# Fitting a minibinder to a CUB domain of Seizure 6-like protein 2

The surface this binder covers is a stretch of beta strands and an adjoining loop on a CUB domain of mouse Seizure 6-like protein 2. The strands offer small and medium hydrophobic side chains alongside a histidine, a glutamate and a lysine, while the loop presents a tryptophan and a proline.

The target sequence: CGGELSEPAGVVLSPDWPQSYSPGQDCVWGLHVQEEKRILLQVEILNVREGDMLTLFDGDGPSARVLAQLRGPQPRRRLLSSGPDLTLQFQAPPGPPNPGLGQGFVLHFKEV

The starting minibinder, 82 residues long: HIRAIGVAARESKDGFVVVLFILEEETGETELVIVDIPRSDAVDNTYVFSYRDEDGDVLDFTVTLENGKTTWSARDSRANNQ

Here is the predicted structure of the unmutated complex.
């Protein structure tokens, strides 16, 4: 899971989507668009189990400033990076899964 | 007119599931569309299908899923209303 995406737009899916994800996840995506552009990230579907989390970092790598931490079910929402890079990290602890279907997430992004 | 700006695909039990990220060029509005493709429609991990929106705009897709990596192309065929 995870990887580097250097397209002007794209889609990011949780592990095993459309099936429920397994516990013990630590997936990192790096999104990179043109230097003069920003990234509009949209949450289309997000429903992760209790205790699991999708963190958005505003920049290249997980040491960048946290833009958002998304837990549980989320409505559709839009988040905008300050520059051309955005980092996503999905963490689900190992061990028996917490309650919830663990549907996962469907995200899309585009440069703006 | 519409344009595809992103595509992701995953193998499913009954075939493939494809997520389309569509841009309406005149308004700048975007839409995400999920399409289920039967396995019988695929040849060597490649499948061809069409998407039609409510306004009658049509995109013809060719999508290949290889080792978890999606490659794709799309062609606008709206003028082909019969």
């Amino acid at each position: 899971c995870g990887g580097e995406l250097s397209e002007p737009a794209g889609v990011v899916l949780s592990p095993d989507w459309p099936q429920s994800y397994s516990p013990g996840q630590d997936c990192v995506w790096g999104l990179h668009v043109q230097e003069e552009k920003r990234i509009l990230l949209q949450v289309e579907i997000l429903n992760v189990r209790e205790g699991d989390m999708l963190t958005l970092f505003d920049g290249d790598g997980p040491s960048a400033r946290v833009l958002a931490q998304l837990r549980g079910p989320q409505p559709r929402r839009r988040l905008l990076s300050s520059g051309p890079d955005l980092t996503l990290q999905f963490q689900a602890p190992p061990g028996p899964p917490n309650p919830g279907l663990g549907q996962g997430f469907v995200l899309h992004f585009k440069e703006v | 007119h519409i344009r595809a700006i992103g595509v992701a695909a995953r193998e499913s039990k009954d075939g493939f599931v494809v997520v389309l990220f569509i841009l309406e060029e005149e308004t700048g509005e975007t839409e995400l569309v999920i399409v289920d493709i039967p396995r019988s429609d695929a040849v060597d991990n490649t499948y061809v299908f069409s998407y039609r929106d409510e306004d009658g705009d049509v995109l013809d897709f060719t999508v290949t899923l290889e080792n978890g990596k999606t490659t794709w192309s799309a062609r606008d065929s709206r003028a082909n209303n019969q």

At the start, the binder meets the target with three strands. On the first, I5, A8 and R10 run from target A9 to the loop's W17. On the second, V17, V19 and F21 span the distance from that loop to target K110. On the third, T30, L32 and I34 lead back from target K110 to W17.

Every structure and binding effect described here is computed, not measured. Each candidate is compared with the parent sequence, meaning the best design up to that point.

1. V17I/T30L is predicted to be a large loss for binding. In the parent, binder V17 rests against target W17 and P18, and binder T30 against target K110. Both mutations add hydrophobic bulk, but the candidate has no reliable modelled pose, so contacts cannot tell us which is responsible.

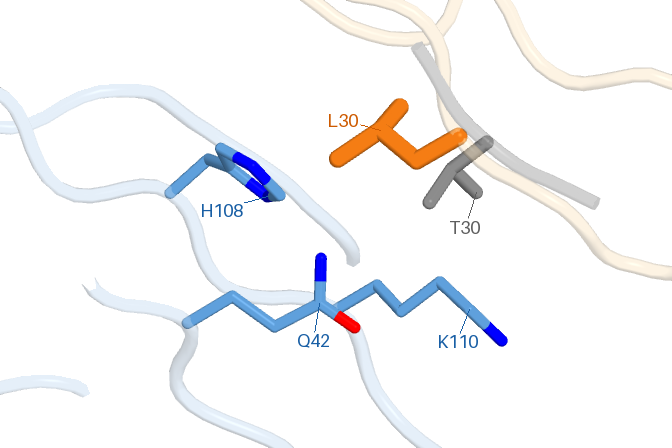
T30L laid onto the parent's pose near target Q42, H108 and K110, with the old side chain gray, the new one orange and target residues blue. Here and below, any dashes link polar atoms that lie close in one sampled model; the text follows the consensus of the predictions, so the two can differ.

2. As a variant of the parent sequence, V17M/L32Q is predicted to be a much weaker binder. Binder V17 normally touches the target loop, while L32 lies against target E44, V106 and H108. No dependable pose emerges. A polar glutamine may suit that partly hydrophobic patch poorly, though the longer methionine could also matter.

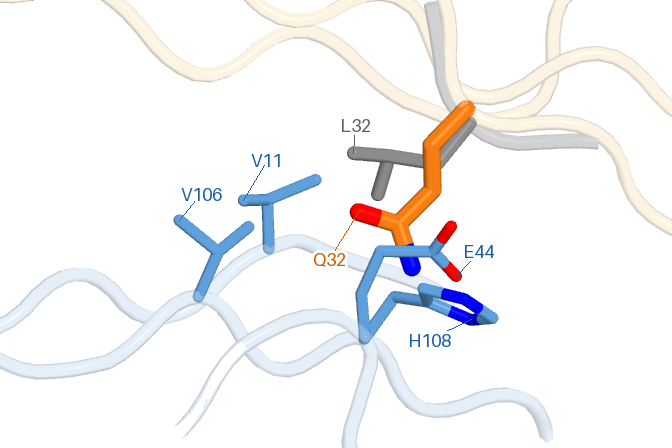
L32Q laid onto the parent's pose, with target V11, E44, V106 and H108.

3. For the F21W/L32Q variant, computed affinity declines sharply. Binder F21 contacts target A9, H108 and K110 in the parent, sharing the histidine with binder L32. The candidate cannot be placed with confidence, but enlarging one side chain while making its neighbor polar plausibly disturbs the center of the interface.

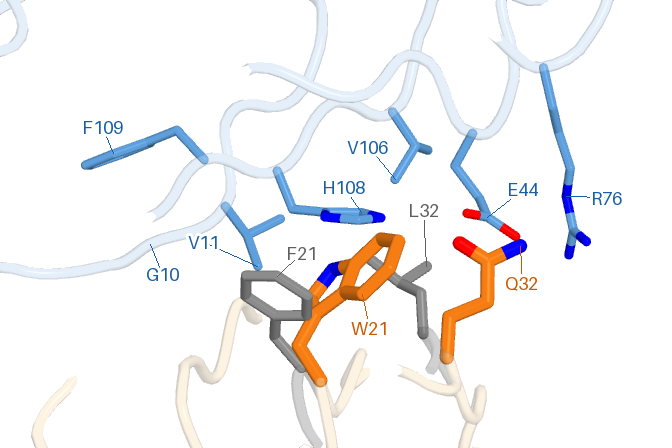
F21W/L32Q laid onto the parent's pose, with target residues including V11, E44, V106 and H108.

4. Once T30L/I34M is introduced, the design becomes a weaker binder in the prediction. Binder L30 trades target K110 for E44 and H108, and M34 loses the isoleucine's hold on target W17. The whole pose shifts: binder I5 moves from target A9 to G10 and V11, binder F21 picks up target V11, and binder A8 leaves target V11 and L13. The new contacts apparently do not repay those lost.

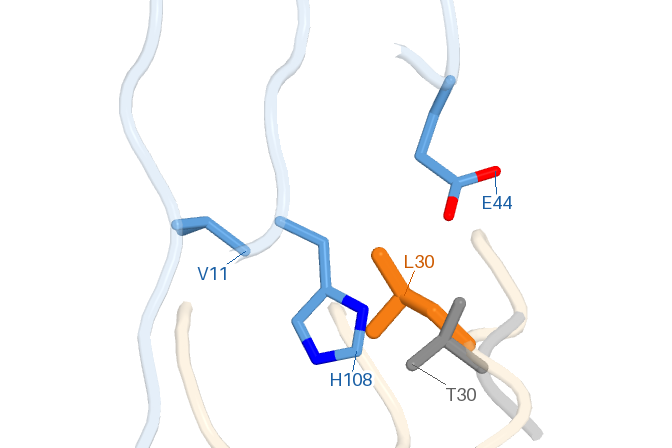
T30L with the parent laid onto the new pose, beside target V11, E44 and H108.

5. Given F21T/L32E, the candidate is expected to fall far short of the parent in binding. It replaces both hydrophobic side chains touching target H108 and yields no trustworthy pose. Threonine covers much less surface than phenylalanine, and the new glutamate could be repelled by target E44.

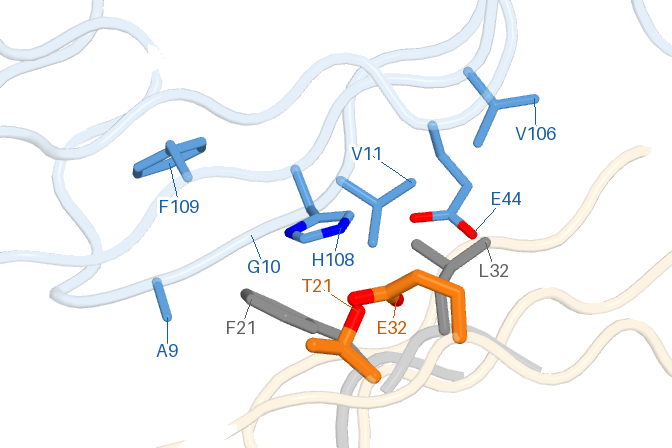
F21T/L32E laid onto the parent's pose, with target residues including A9, E44, V106 and H108.

6. Predicted affinity after R10E/L32H stands far below the parent's. Binder R10 lies along target L13 and W17 and hydrogen-bonds to the tryptophan's backbone. A glutamate side chain cannot donate that bond, and histidine puts a polar ring in place of binder L32. Either could hurt, though the candidate's placement is too uncertain to say.

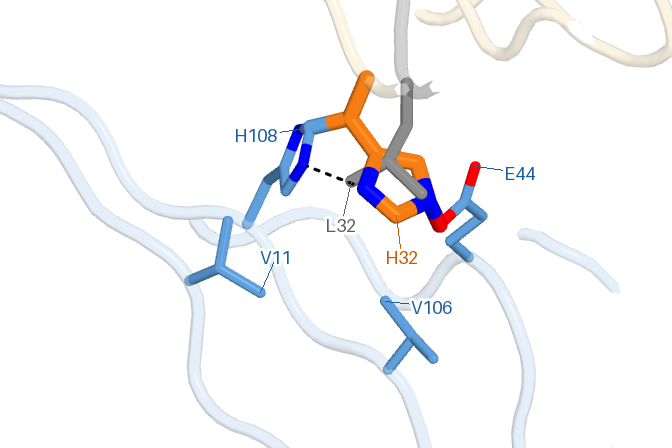
L32H beside target V11, E44, V106 and H108.

7. I5L/T30D is a predicted gain for binding. Binder L5 touches target A9 just as isoleucine does, while D30 turns a simple contact with target K110 into a salt bridge. The charge pair is the likelier explanation, although neither mutation is tested alone. Both carry forward into the new parent sequence.

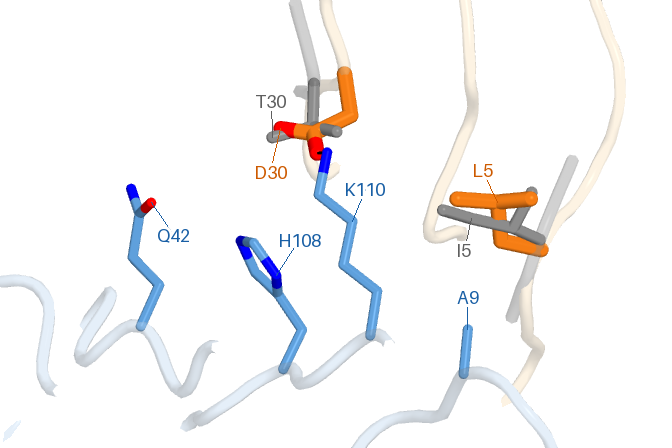
I5L/T30D with target A9, Q42, H108 and K110.

8. As a variant of this new parent, E11H/V19W is modelled as a much weaker binder. Binder E11 has no steady target contact, but V19 nestles against target V11 and W17. Tryptophan may simply be too large for that space, though there is no reliable pose to confirm it.

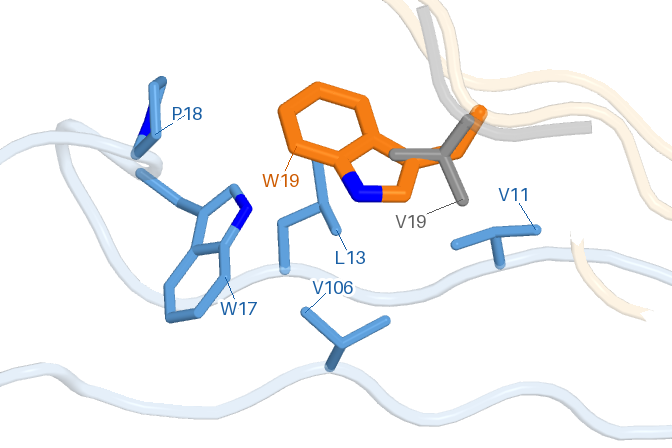
V19W among target V11, L13, W17, P18 and V106.

9. For the L32Y/I34L variant, predicted affinity declines. Binder Y32 keeps target E44 and reaches I45, but gives up V106 and H108. Binder L34 no longer holds target W17 steadily. Both replacements retain plenty of nonpolar surface, which suggests that shape matters here as well as hydrophobicity.

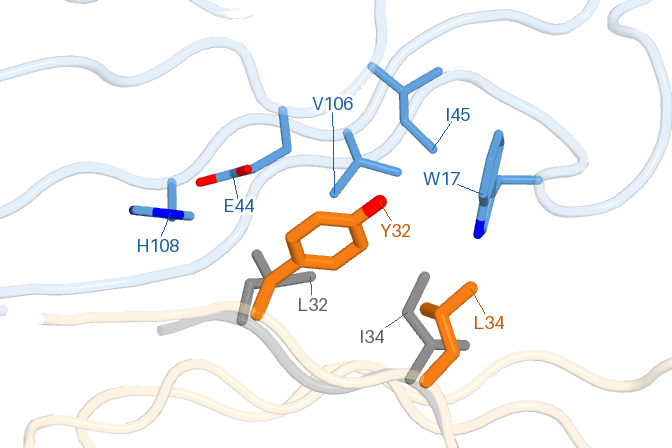
L32Y/I34L with target W17, E44, I45, V106 and H108.

10. Once G6A/A8K is introduced, the design is predicted to bind more tightly. Binder G6 only grazes target V11, whereas A6 settles against target G10. Binder K8 keeps the alanine's contacts with target V11 and L13, and binder D30 gains a hydrogen bond to target Q42. The added methyl and the lysine's long hydrocarbon stem may fill the interface better, and replacing glycine may steady the strand. Both mutations join the parent sequence.

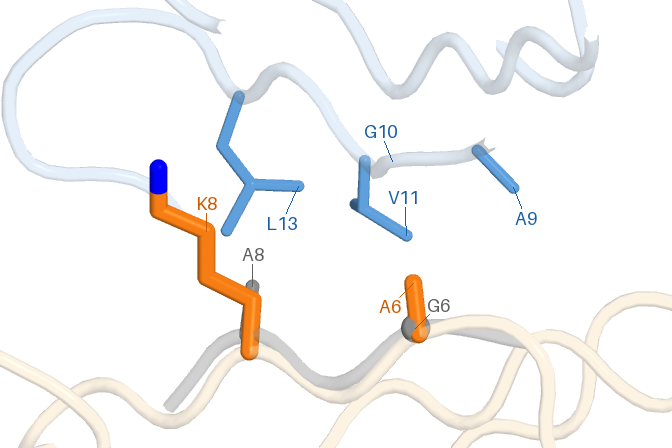
G6A/A8K with target A9, G10, V11 and L13.

11. Given V17R/I34Q, the candidate is expected to bind far less well than the parent. Binder R17 still touches target W17 and P18, and binder Q34 still touches target W17, so the contacts alone do not explain the drop. One possibility is the cost of pulling charged and polar groups out of water to cover a hydrophobic patch.

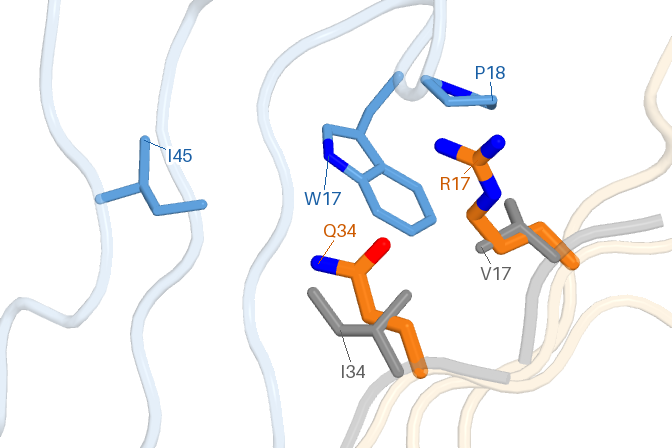
V17R/I34Q with target W17, P18 and I45.

12. Computed affinity after K8F/D30W stands far below that of the parent. Tryptophan cannot reproduce the salt bridge from binder D30 to target K110, and the aspartate's bond to target Q42 goes too. Phenylalanine puts a rigid ring where binder K8 lies across target V11 and L13. With no convincing pose, lost charge pairing and crowding both remain possible causes.

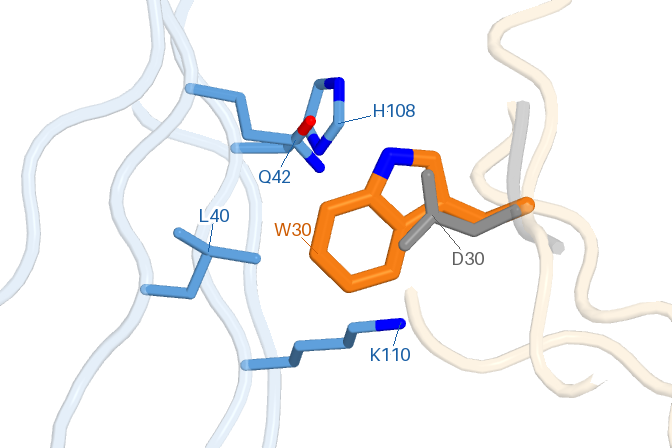
D30W laid onto the parent's pose, with target L40, Q42, H108 and K110.

13. F21H/I34S is a large loss for predicted binding. Binder H21 stays against target H108 and hydrogen-bonds to it, but loses target A9 and K110. Binder S34 hardly reaches target W17. Although binder D30 adds packing against target K110, the gains seem too small to offset the missing hydrophobic coverage.

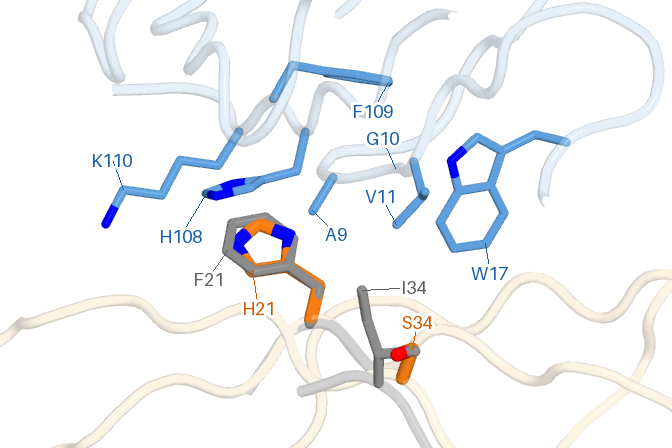
F21H/I34S with target residues including A9, W17, H108 and K110.

14. As a variant of the parent sequence, I22L/A79G is predicted to be a stronger binder. Binder position 22 lies on the second strand and position 79 in a loop, and neither steadily touches the target before or after. Contacts do not explain the gain, which might come through the binder's own fold. Both mutations carry forward.

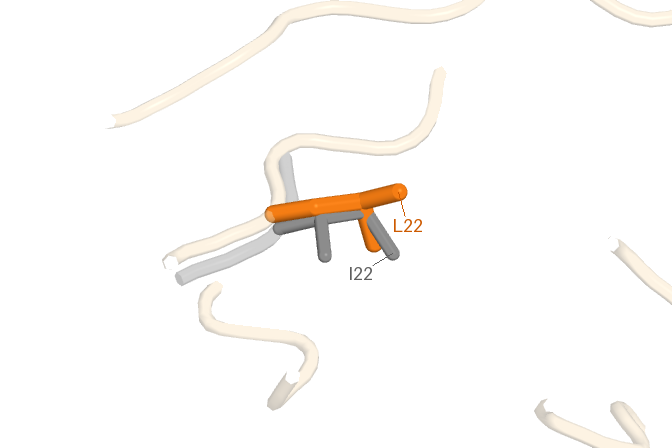
I22L on the binder, with no target residue close enough to draw.

15. For the E11K/F21Y variant, modelled affinity holds about steady. Binder position 11 only brushes target P18 with either charge. Binder Y21 keeps the ring's contacts with target A9, H108 and K110 and adds a hydrogen bond to the histidine, while binder K8 gains one to the backbone of target V11. These bonds may merely replace bonds to water. The parent stays unchanged.

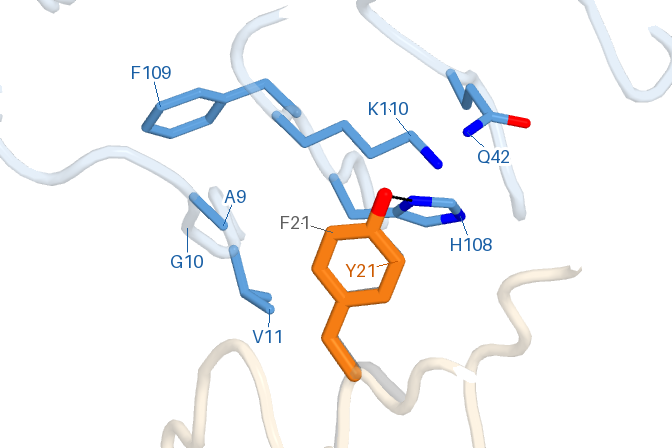
F21Y with target residues including A9, V11, H108 and K110.

16. Once K8P/F21I is introduced, the design is predicted to become a far weaker binder. Binder P8 keeps target V11 but loses L13, and proline's constrained backbone generally suits strands poorly. Binder I21 retains target H108 but exchanges A9 and K110 for V11, suggesting that it cannot span the same surface as the ring.

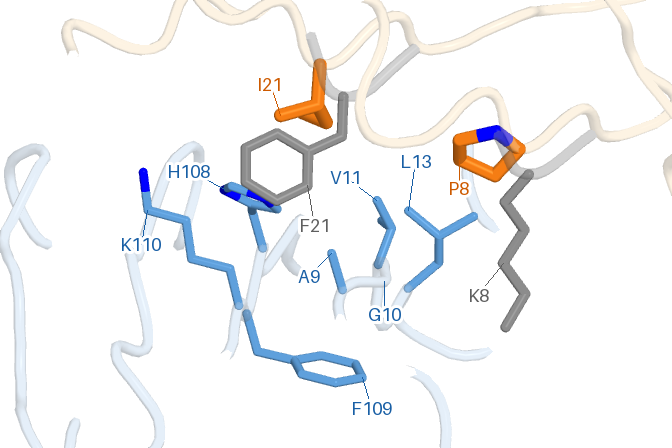
K8P/F21I with target residues including A9, V11, L13, H108 and K110.

17. Given K8Q/D30F, the candidate is expected to fall short of the parent in binding. Binder Q8 holds target L13 but lets go of V11. Binder F30 leans on target H108 and K110, and binder L5 also reaches that lysine, but the salt bridge is gone. The extra packing apparently fails to cover these losses.

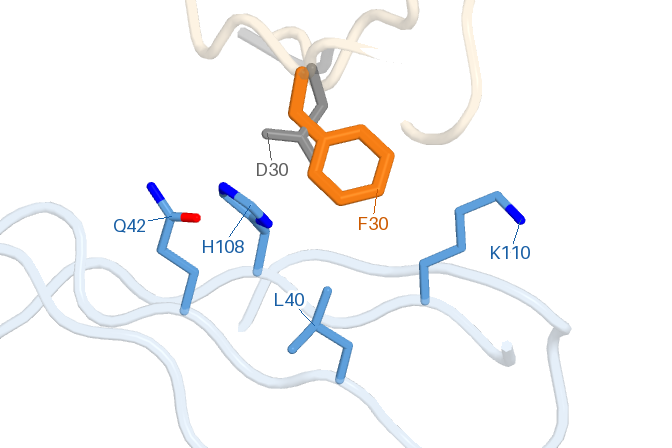
D30F with target L40, Q42, H108 and K110.

The best design overall is candidate 14, which carries I5L/G6A/A8K/I22L/T30D/A79G and is predicted to bind far better than the start.

Its sequence: HIRALAVKARESKDGFVVVLFLLEEETGEDELVIVDIPRSDAVDNTYVFSYRDEDGDVLDFTVTLENGKTTWSARDSRGNNQ

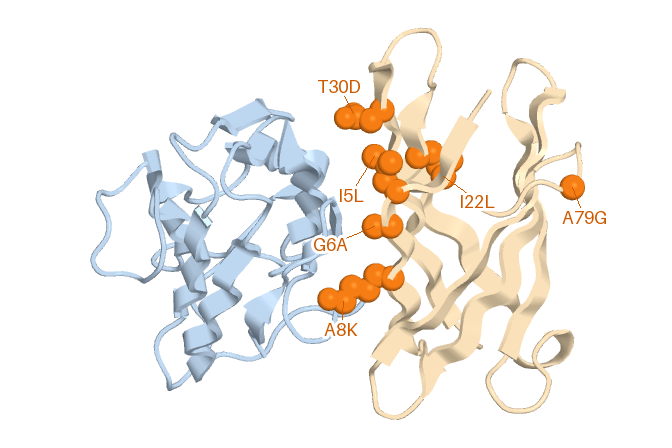
The final complex, with the target pale blue, the binder pale orange and side chains that differ from the start as orange spheres.

So what does this target want? Every candidate changes two residues, so preferences at single positions are inferences. At the center, the predictions favor a phenyl ring at binder position 21, spanning target A9, H108 and K110, with tyrosine apparently tolerated. Beside it they favor leucine at binder position 32, against target E44, V106 and H108. Compact, branched hydrophobic residues complete the patch: binder V19 on target V11, binder V17 on target P18 and binder I34 on target W17.

Around that patch, the predictions favor an aspartate at binder position 30 to pair with target K110, and an arginine at binder position 10, which in the final design hydrogen-bonds to the backbone of target S14 and W17. They also favor binder A6 and K8 together, covering target G10, V11 and L13. They count against candidates that put polar or charged residues in the hydrophobic patch, tryptophan at binder position 19 or 21, proline in the first strand, or a bulky hydrophobic residue in place of the aspartate.